# Mutating a nanobody against a gammaproteobacterial response regulator

Target, a response regulator from Gammaproteobacteria, possibly a single domain: MPVHPTRQQLLLVDDEEDANEELAELLEGEGFCCFTAPSVKEALKQLTLHPDIALVITDLRMPEESGISLIKRLREHT

Starting nanobody: EVQLVESGGGLVQAGESLRLSCAASGSIRGIIFMGWYRQPPGKQREGVAAITTDDETDYAESVKGRFAISKANAKNTVYLQMNSLRPEDTAVYYCKVLQIFGAYWGQGTQVTVSS

A model of the two together, with the target as the first chain:
Amino acid sequence: MPVHPTRQQLLLVDDEEDANEELAELLEGEGFCCFTAPSVKEALKQLTLHPDIALVITDLRMPEESGISLIKRLREHT
Amino acid sequence: EVQLVESGGGLVQAGESLRLSCAASGSIRGIIFMGWYRQPPGKQREGVAAITTDDETDYAESVKGRFAISKANAKNTVYLQMNSLRPEDTAVYYCKVLQIFGAYWGQGTQVTVSS
């Protein structure tokens, strides 16, 4: 199992599970470590369990946001 | 940018209570989650409690029933009421807030619980 010693931990919150998992796979391919939650309640549990979550992404269906633009913005915050 | 200032830590006896405060200032619009984390001596930082803007809460199992998180929106302040304190609650307690593209930590406040 490969180990990335420094990966930014992201939390993706979206009740559309397929879209959430698809974005998680994209971001993991770019070197992020993703946690997903289908609701705010589950997101809170993830935040309590994982202190190193640095960013939360919600509303994954933003029409002006491309995958490339999102990755660029995430890297500017890291 | 968000600045966080924790206060309310100190030395107490087991069974006593403390109330921690975390005042947020700066660019505070868009905060999604606020929470308390702690780092016991020689251990990794762990989550304690979290709250959303809609007052949904979550707690670590070790503190359920003893600790309560709350907030005062008018003061941009989050609180942690810690009751029935135990020596194992000894730690530096940190406030954390999350905005959509940023996380911010306070500097920490020491809580020491003696037997």

The site spans a target helix carrying V40, L44, L47 and T48, a loop from P51 to A54, a strand containing L55 and V56, and helical R73, L74 and H77. Binder F33, Y37, T52 and D58 face the L44 helix, while CDR3 reaches the loop, the strand and the R73 helix. Numbering is sequential along each chain and follows no antibody scheme.

All structures and outcomes here are a model's predictions, not measurements. Each round mutates the reference, the best design so far.

## CDR3 at the target's loop and strand

Problem 1. What does K96F do to the starting design?

Solution. It ranks lower and is dropped. Binder K96 hydrogen-bonds to the backbone of target P51 and I53, which a phenylalanine side chain cannot do. The variant has no reliable pose, so the lost bonds are an inferred cause.

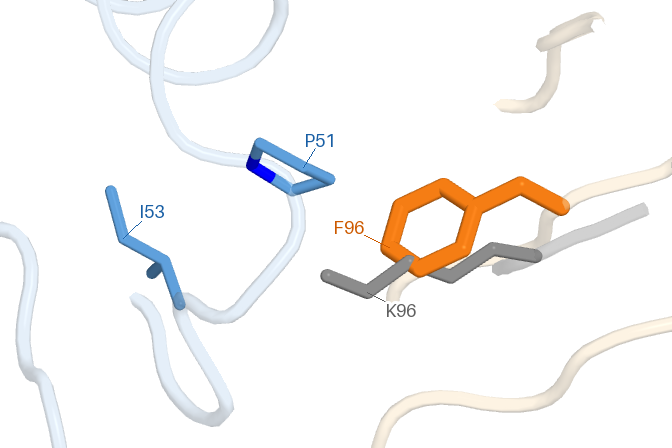
K96F beside target P51 and I53, with the old side chain gray, the new one orange and target residues blue. These views use one predicted model apiece and draw its polar contacts as dashes; the description keeps to bonds found in a majority of the models.

Problem 2. How does F101T fare?

Solution. It ranks higher and becomes the reference. Binder F101 lies against target L55, L70, R73, L74 and H77, whereas threonine only grazes L55. In exchange, binder A103 gains a backbone hydrogen bond with target A54, and binder W105 meets target P51. Removing the rigid ring may let CDR3 settle better.

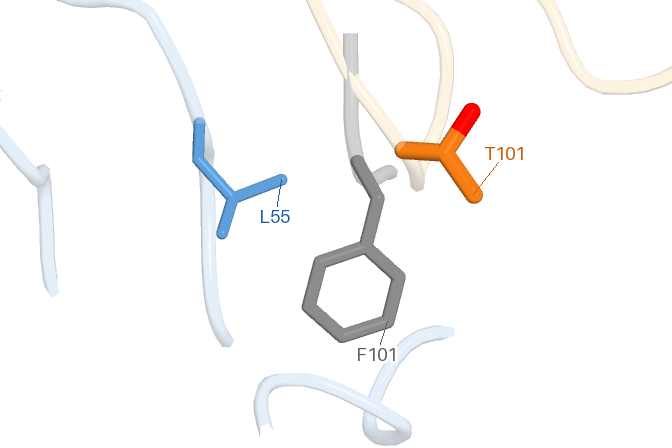
F101T near target L55, with the old binder laid onto the new pose.

## CDR2 at the L44 helix

Problem 3. What follows from T52H/E56Q/T57M?

Solution. The variant is far less likely to bind, by the model, and is discarded. Binder T52 rests on target L44, which binder E56 and T57 only brush. Histidine may crowd the helix, but without a dependable pose, no single mutation can be blamed.

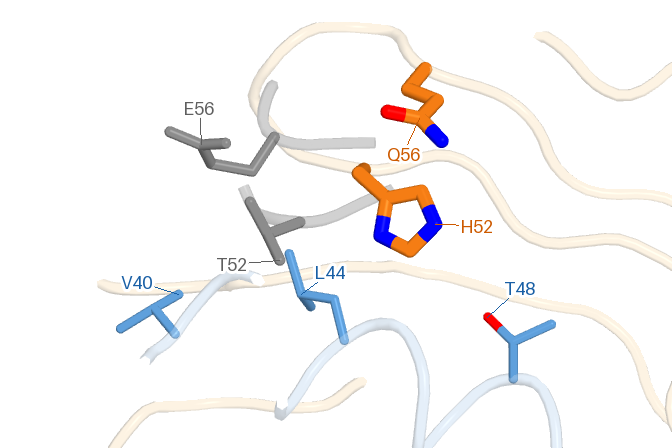
T52H/E56Q with target V40, L44 and T48.

## CDR3 beside target P51 to L55

Problem 4. Where does G102R rank?

Solution. It ranks far lower, so glycine stays. Binder G102 lightly touches target A54 and L55, and the model cannot place the variant confidently. A long, charged side chain probably suits these nonpolar neighbors poorly.

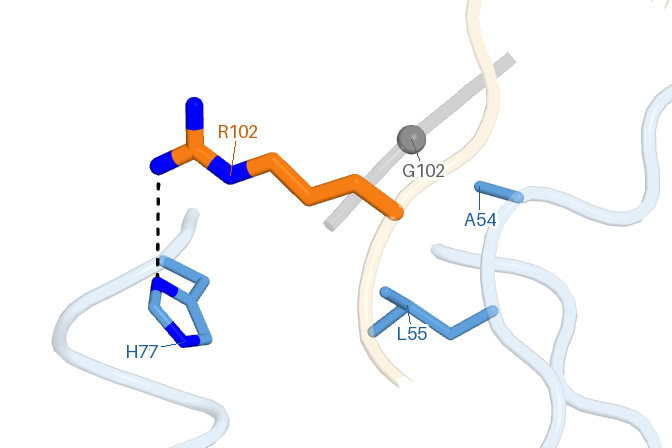
G102R with target A54, L55 and H77.

Problem 5. What is the effect of K96L?

Solution. It is predicted to be severely damaging, and lysine remains. No convincing pose emerges. Leucine, like phenylalanine, has no side-chain donor for the backbone of target P51 and I53, suggesting that this position needs lysine's polar tip.

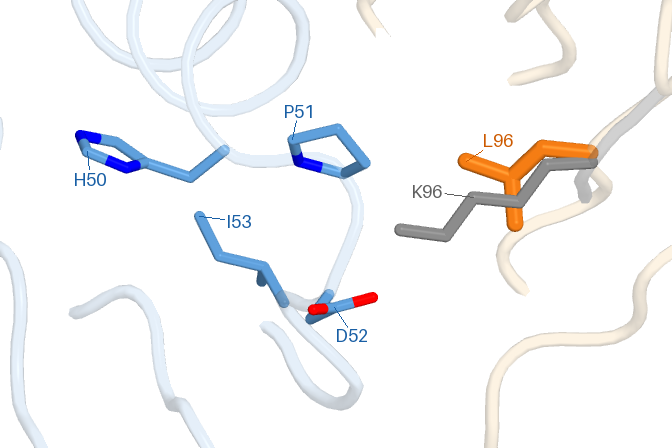
K96L laid onto the earlier design's pose, with target H50, P51, D52 and I53.

## The nonpolar face of helix and strand

Problem 6. How does I32T/E56L compare with the reference?

Solution. It is superior by the score, and both mutations carry forward. Binder position 32 gives up its contact with target V56. Binder position 56 goes from skimming target L44 to packing against V40. Leucine plausibly suits that nonpolar surface better than glutamate does, though neither mutation is tested alone.

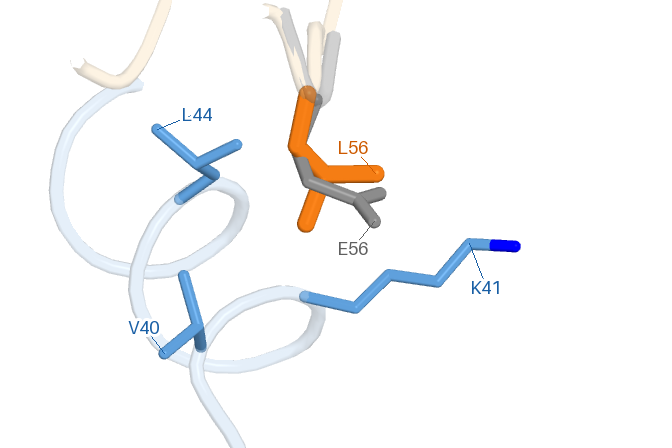
E56L with target V40, K41 and L44.

Problem 7. What happens with L98F in CDR3?

Solution. The mutation is predicted to be advantageous and is kept. Binder L98 contacts target L47, while phenylalanine also reaches I53 and V56. The larger ring appears to fill hydrophobic space between helix, loop and strand. Elsewhere, binder F33 picks up target V40, and binder W105 leaves target P51.

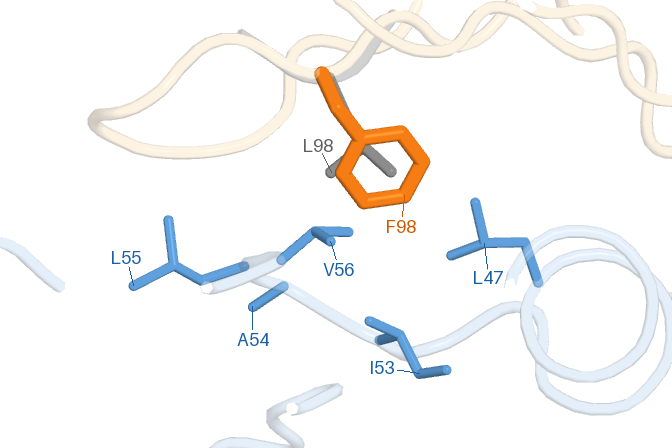
L98F with target L47, I53, A54, L55 and V56.

Problem 8. What does the model make of D58L/F98Y?

Solution. The pair is far inferior by the score and is rejected. Binder L58 still lies against target L44 and K45 but lacks aspartate's hydrogen bond to T48. Binder Y98 keeps the ring contacts and adds a hydrogen bond to the backbone of target I53. The lost T48 bond, the cost of burying a hydroxyl, or both could be responsible.

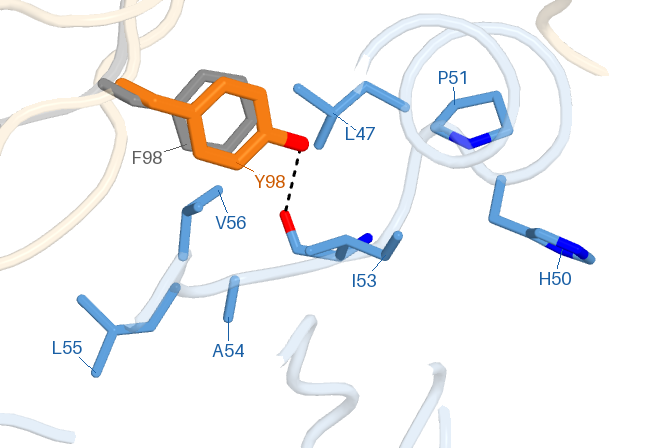
F98Y with target L47, H50, P51 and I53 through V56.

## The CDR1 periphery

Problem 9. How does I28T affect the ranking?

Solution. It leaves the ranking essentially unchanged and is not adopted. Neither side chain holds a steady contact with the target, which probably explains why the change in polarity matters so little.

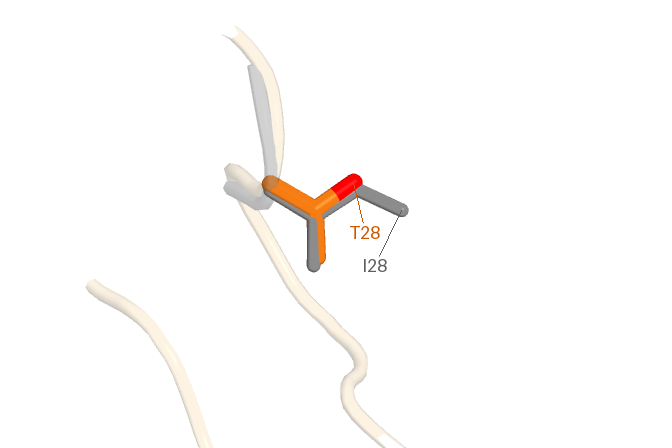
I28T, with no target residue close enough to draw.

## The binder's loops across helix and strand

Problem 10. What comes of T52A/I100N/G102L?

Solution. This variant is more likely to bind, by the model, and takes over as the reference. Binder A52 keeps the contact with target L44, while binder N100 loses isoleucine's faint touch on target L55 and R73. Binder L102, F98 and T101 all now pack against target L55, although binder F33 and L56 shed some helix contacts. Better burial of the strand may explain the gain, but the credit belongs to the whole set.

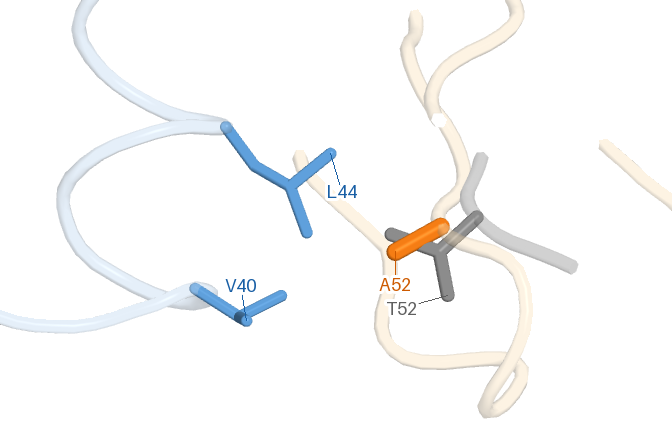
T52A with target V40 and L44.

Problem 11. How does F33M/A52R/L56A fare?

Solution. It ranks far lower, and the reference stands. Binder F33 spans target A43, L44, L47, V56 and T58, while binder A52 and L56 cover target L44 and V40. The variant has no trustworthy pose. Losing the ring or forcing arginine against the helix are both plausible causes.

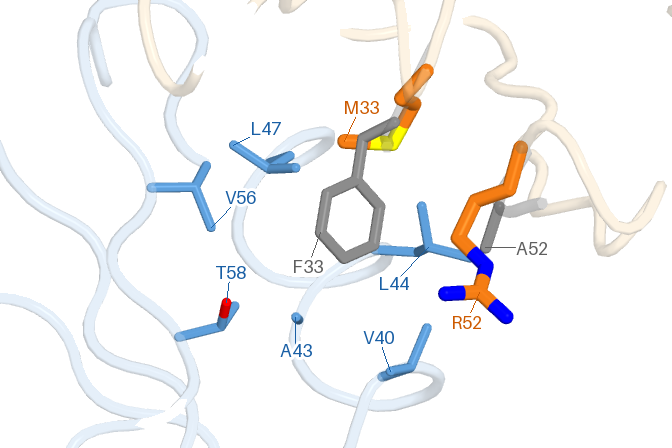
F33M/A52R with target V40, A43, L44, L47, V56 and T58.

Problem 12. What do the serines of A52S/D55S/T101S do?

Solution. They are predicted to be tolerated, without displacing the reference. Binder S52 still meets target L44, and binder position 55 has no lasting contact either way. Like threonine in the reference, binder S101 touches target L55 and pairs backbone to backbone with V56. It adds a side-chain hydrogen bond to that backbone, with no evident benefit.

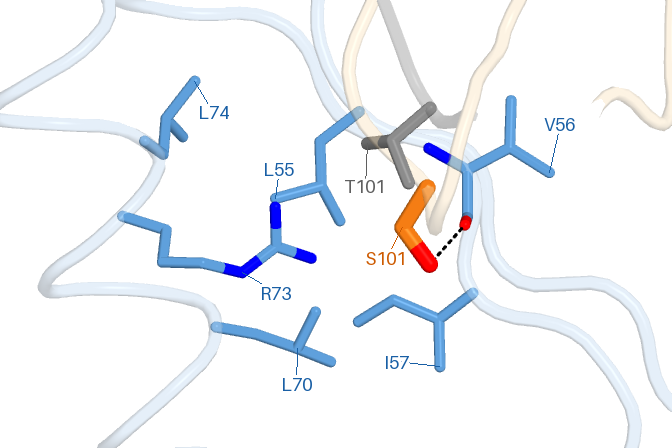
T101S with target L55, V56, I57, L70, R73 and L74.

Problem 13. Where does A50S/T101R land?

Solution. It ranks about level, so the reference holds. Binder S50 turns alanine's light contact into hydrogen bonds with target T48 and the L44 backbone. Binder R101 keeps the backbone pairing, reaches target M62 and L70, and forms a salt bridge with target E65. Repulsion from nearby target R73 and the cost of stripping water from polar groups may cancel these gains.

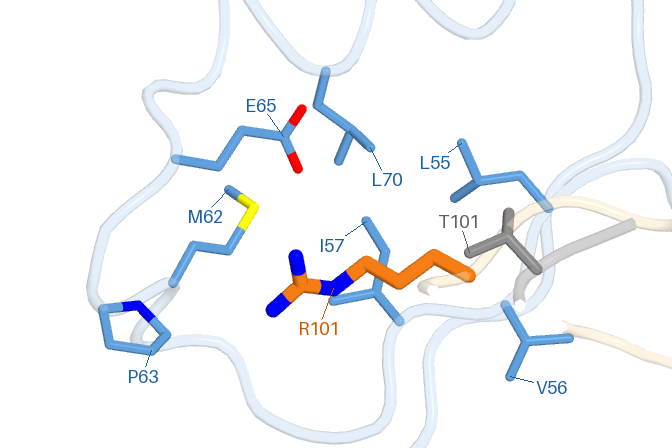
T101R with target L55, V56, I57, M62, P63, E65 and L70.

Problem 14. What is the result of L56G/L102H?

Solution. The variant is about as likely to bind, by the model, and is not carried forward. Binder G56 loses leucine's packing on target V40 and only brushes L44, while binder H102 still covers target L55. The V40 contact therefore seems dispensable here.

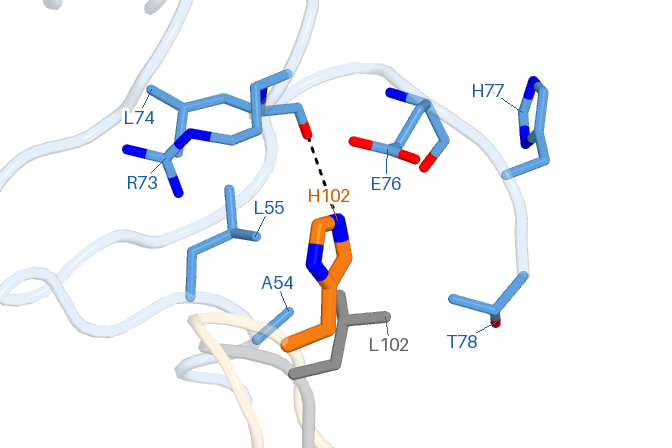
L102H with target A54, L55, R73, L74, E76, H77 and T78.

Problem 15. How does F33R/I51T/L56N compare?

Solution. It is predicted to be highly damaging and is set aside. Of the broad patch under binder F33, arginine retains only target L47. Binder T51 still grazes target L44, and binder N56 still meets target V40. Placing a charge where the ring covers nonpolar surface is the likeliest cause, though this round does not isolate it.

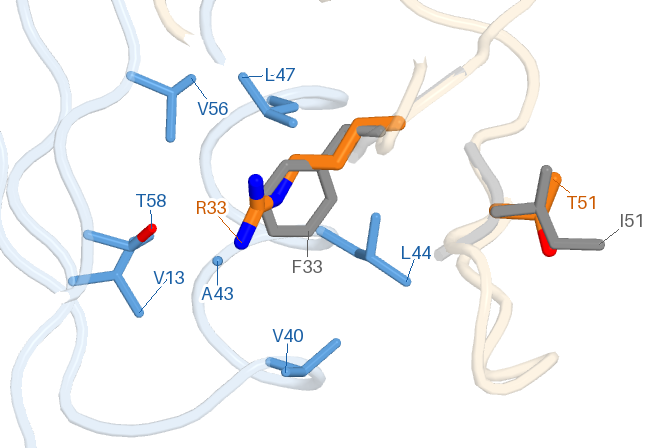
F33R/I51T with target V13, V40, A43, L44, L47, V56 and T58.

Problem 16. What does A52S/N100G/T101I do to the ranking?

Solution. It ranks much the same, and the reference is retained. Binder S52 stays on target L44, and binder G100 gains a glancing contact with target V56. Binder I101 adds target L74 while keeping the L55 contact and V56 backbone bond. That bond needs no particular side chain, which may explain the tolerance.

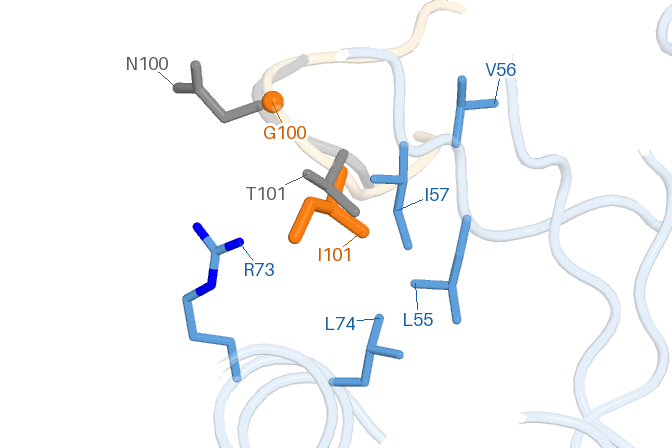
N100G/T101I with target L55, V56, I57, R73 and L74.

## The whole interface

The best design comes from round 10. It carries I32T/T52A/E56L/L98F/I100N/F101T/G102L, ranks far higher than the start and has a confidently predicted interface.

Final nanobody: EVQLVESGGGLVQAGESLRLSCAASGSIRGITFMGWYRQPPGKQREGVAAIATDDLTDYAESVKGRFAISKANAKNTVYLQMNSLRPEDTAVYYCKVFQNTLAYWGQGTQVTVSS

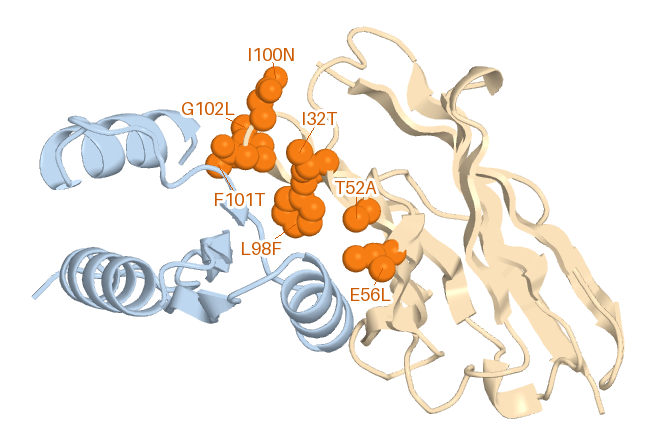
The final complex, with the target pale blue, the binder pale orange and side chains that differ from the start as orange spheres.

The predictions favor a hydrophobic center, with phenylalanines at binder positions 33 and 98 covering target L47, V56 and their neighbors. Polar anchors surround it: binder K96 bonds to the backbone of target P51 and I53, binder D58 to target T48, and binder Y37, never varied, to the backbone of target L47.

Along the strand, the model favors a CDR3 whose positions 101 and 103 pair with the backbone of target V56 and A54. Threonine outranks phenylalanine at binder position 101, and serine, isoleucine and arginine are tolerated in the combinations tried. Leucine or histidine at binder position 102 can cover target L55, and a small residue at binder position 52 fits against target L44.

The predictions argue most directly against hydrophobic replacements for binder K96 and against arginine at 102. Combined mutations also warn, less specifically, against replacing binder F33, putting a bulky residue at 52, or pairing D58L with F98Y. Extra hydrogen bonds or a salt bridge do not necessarily improve predicted binding.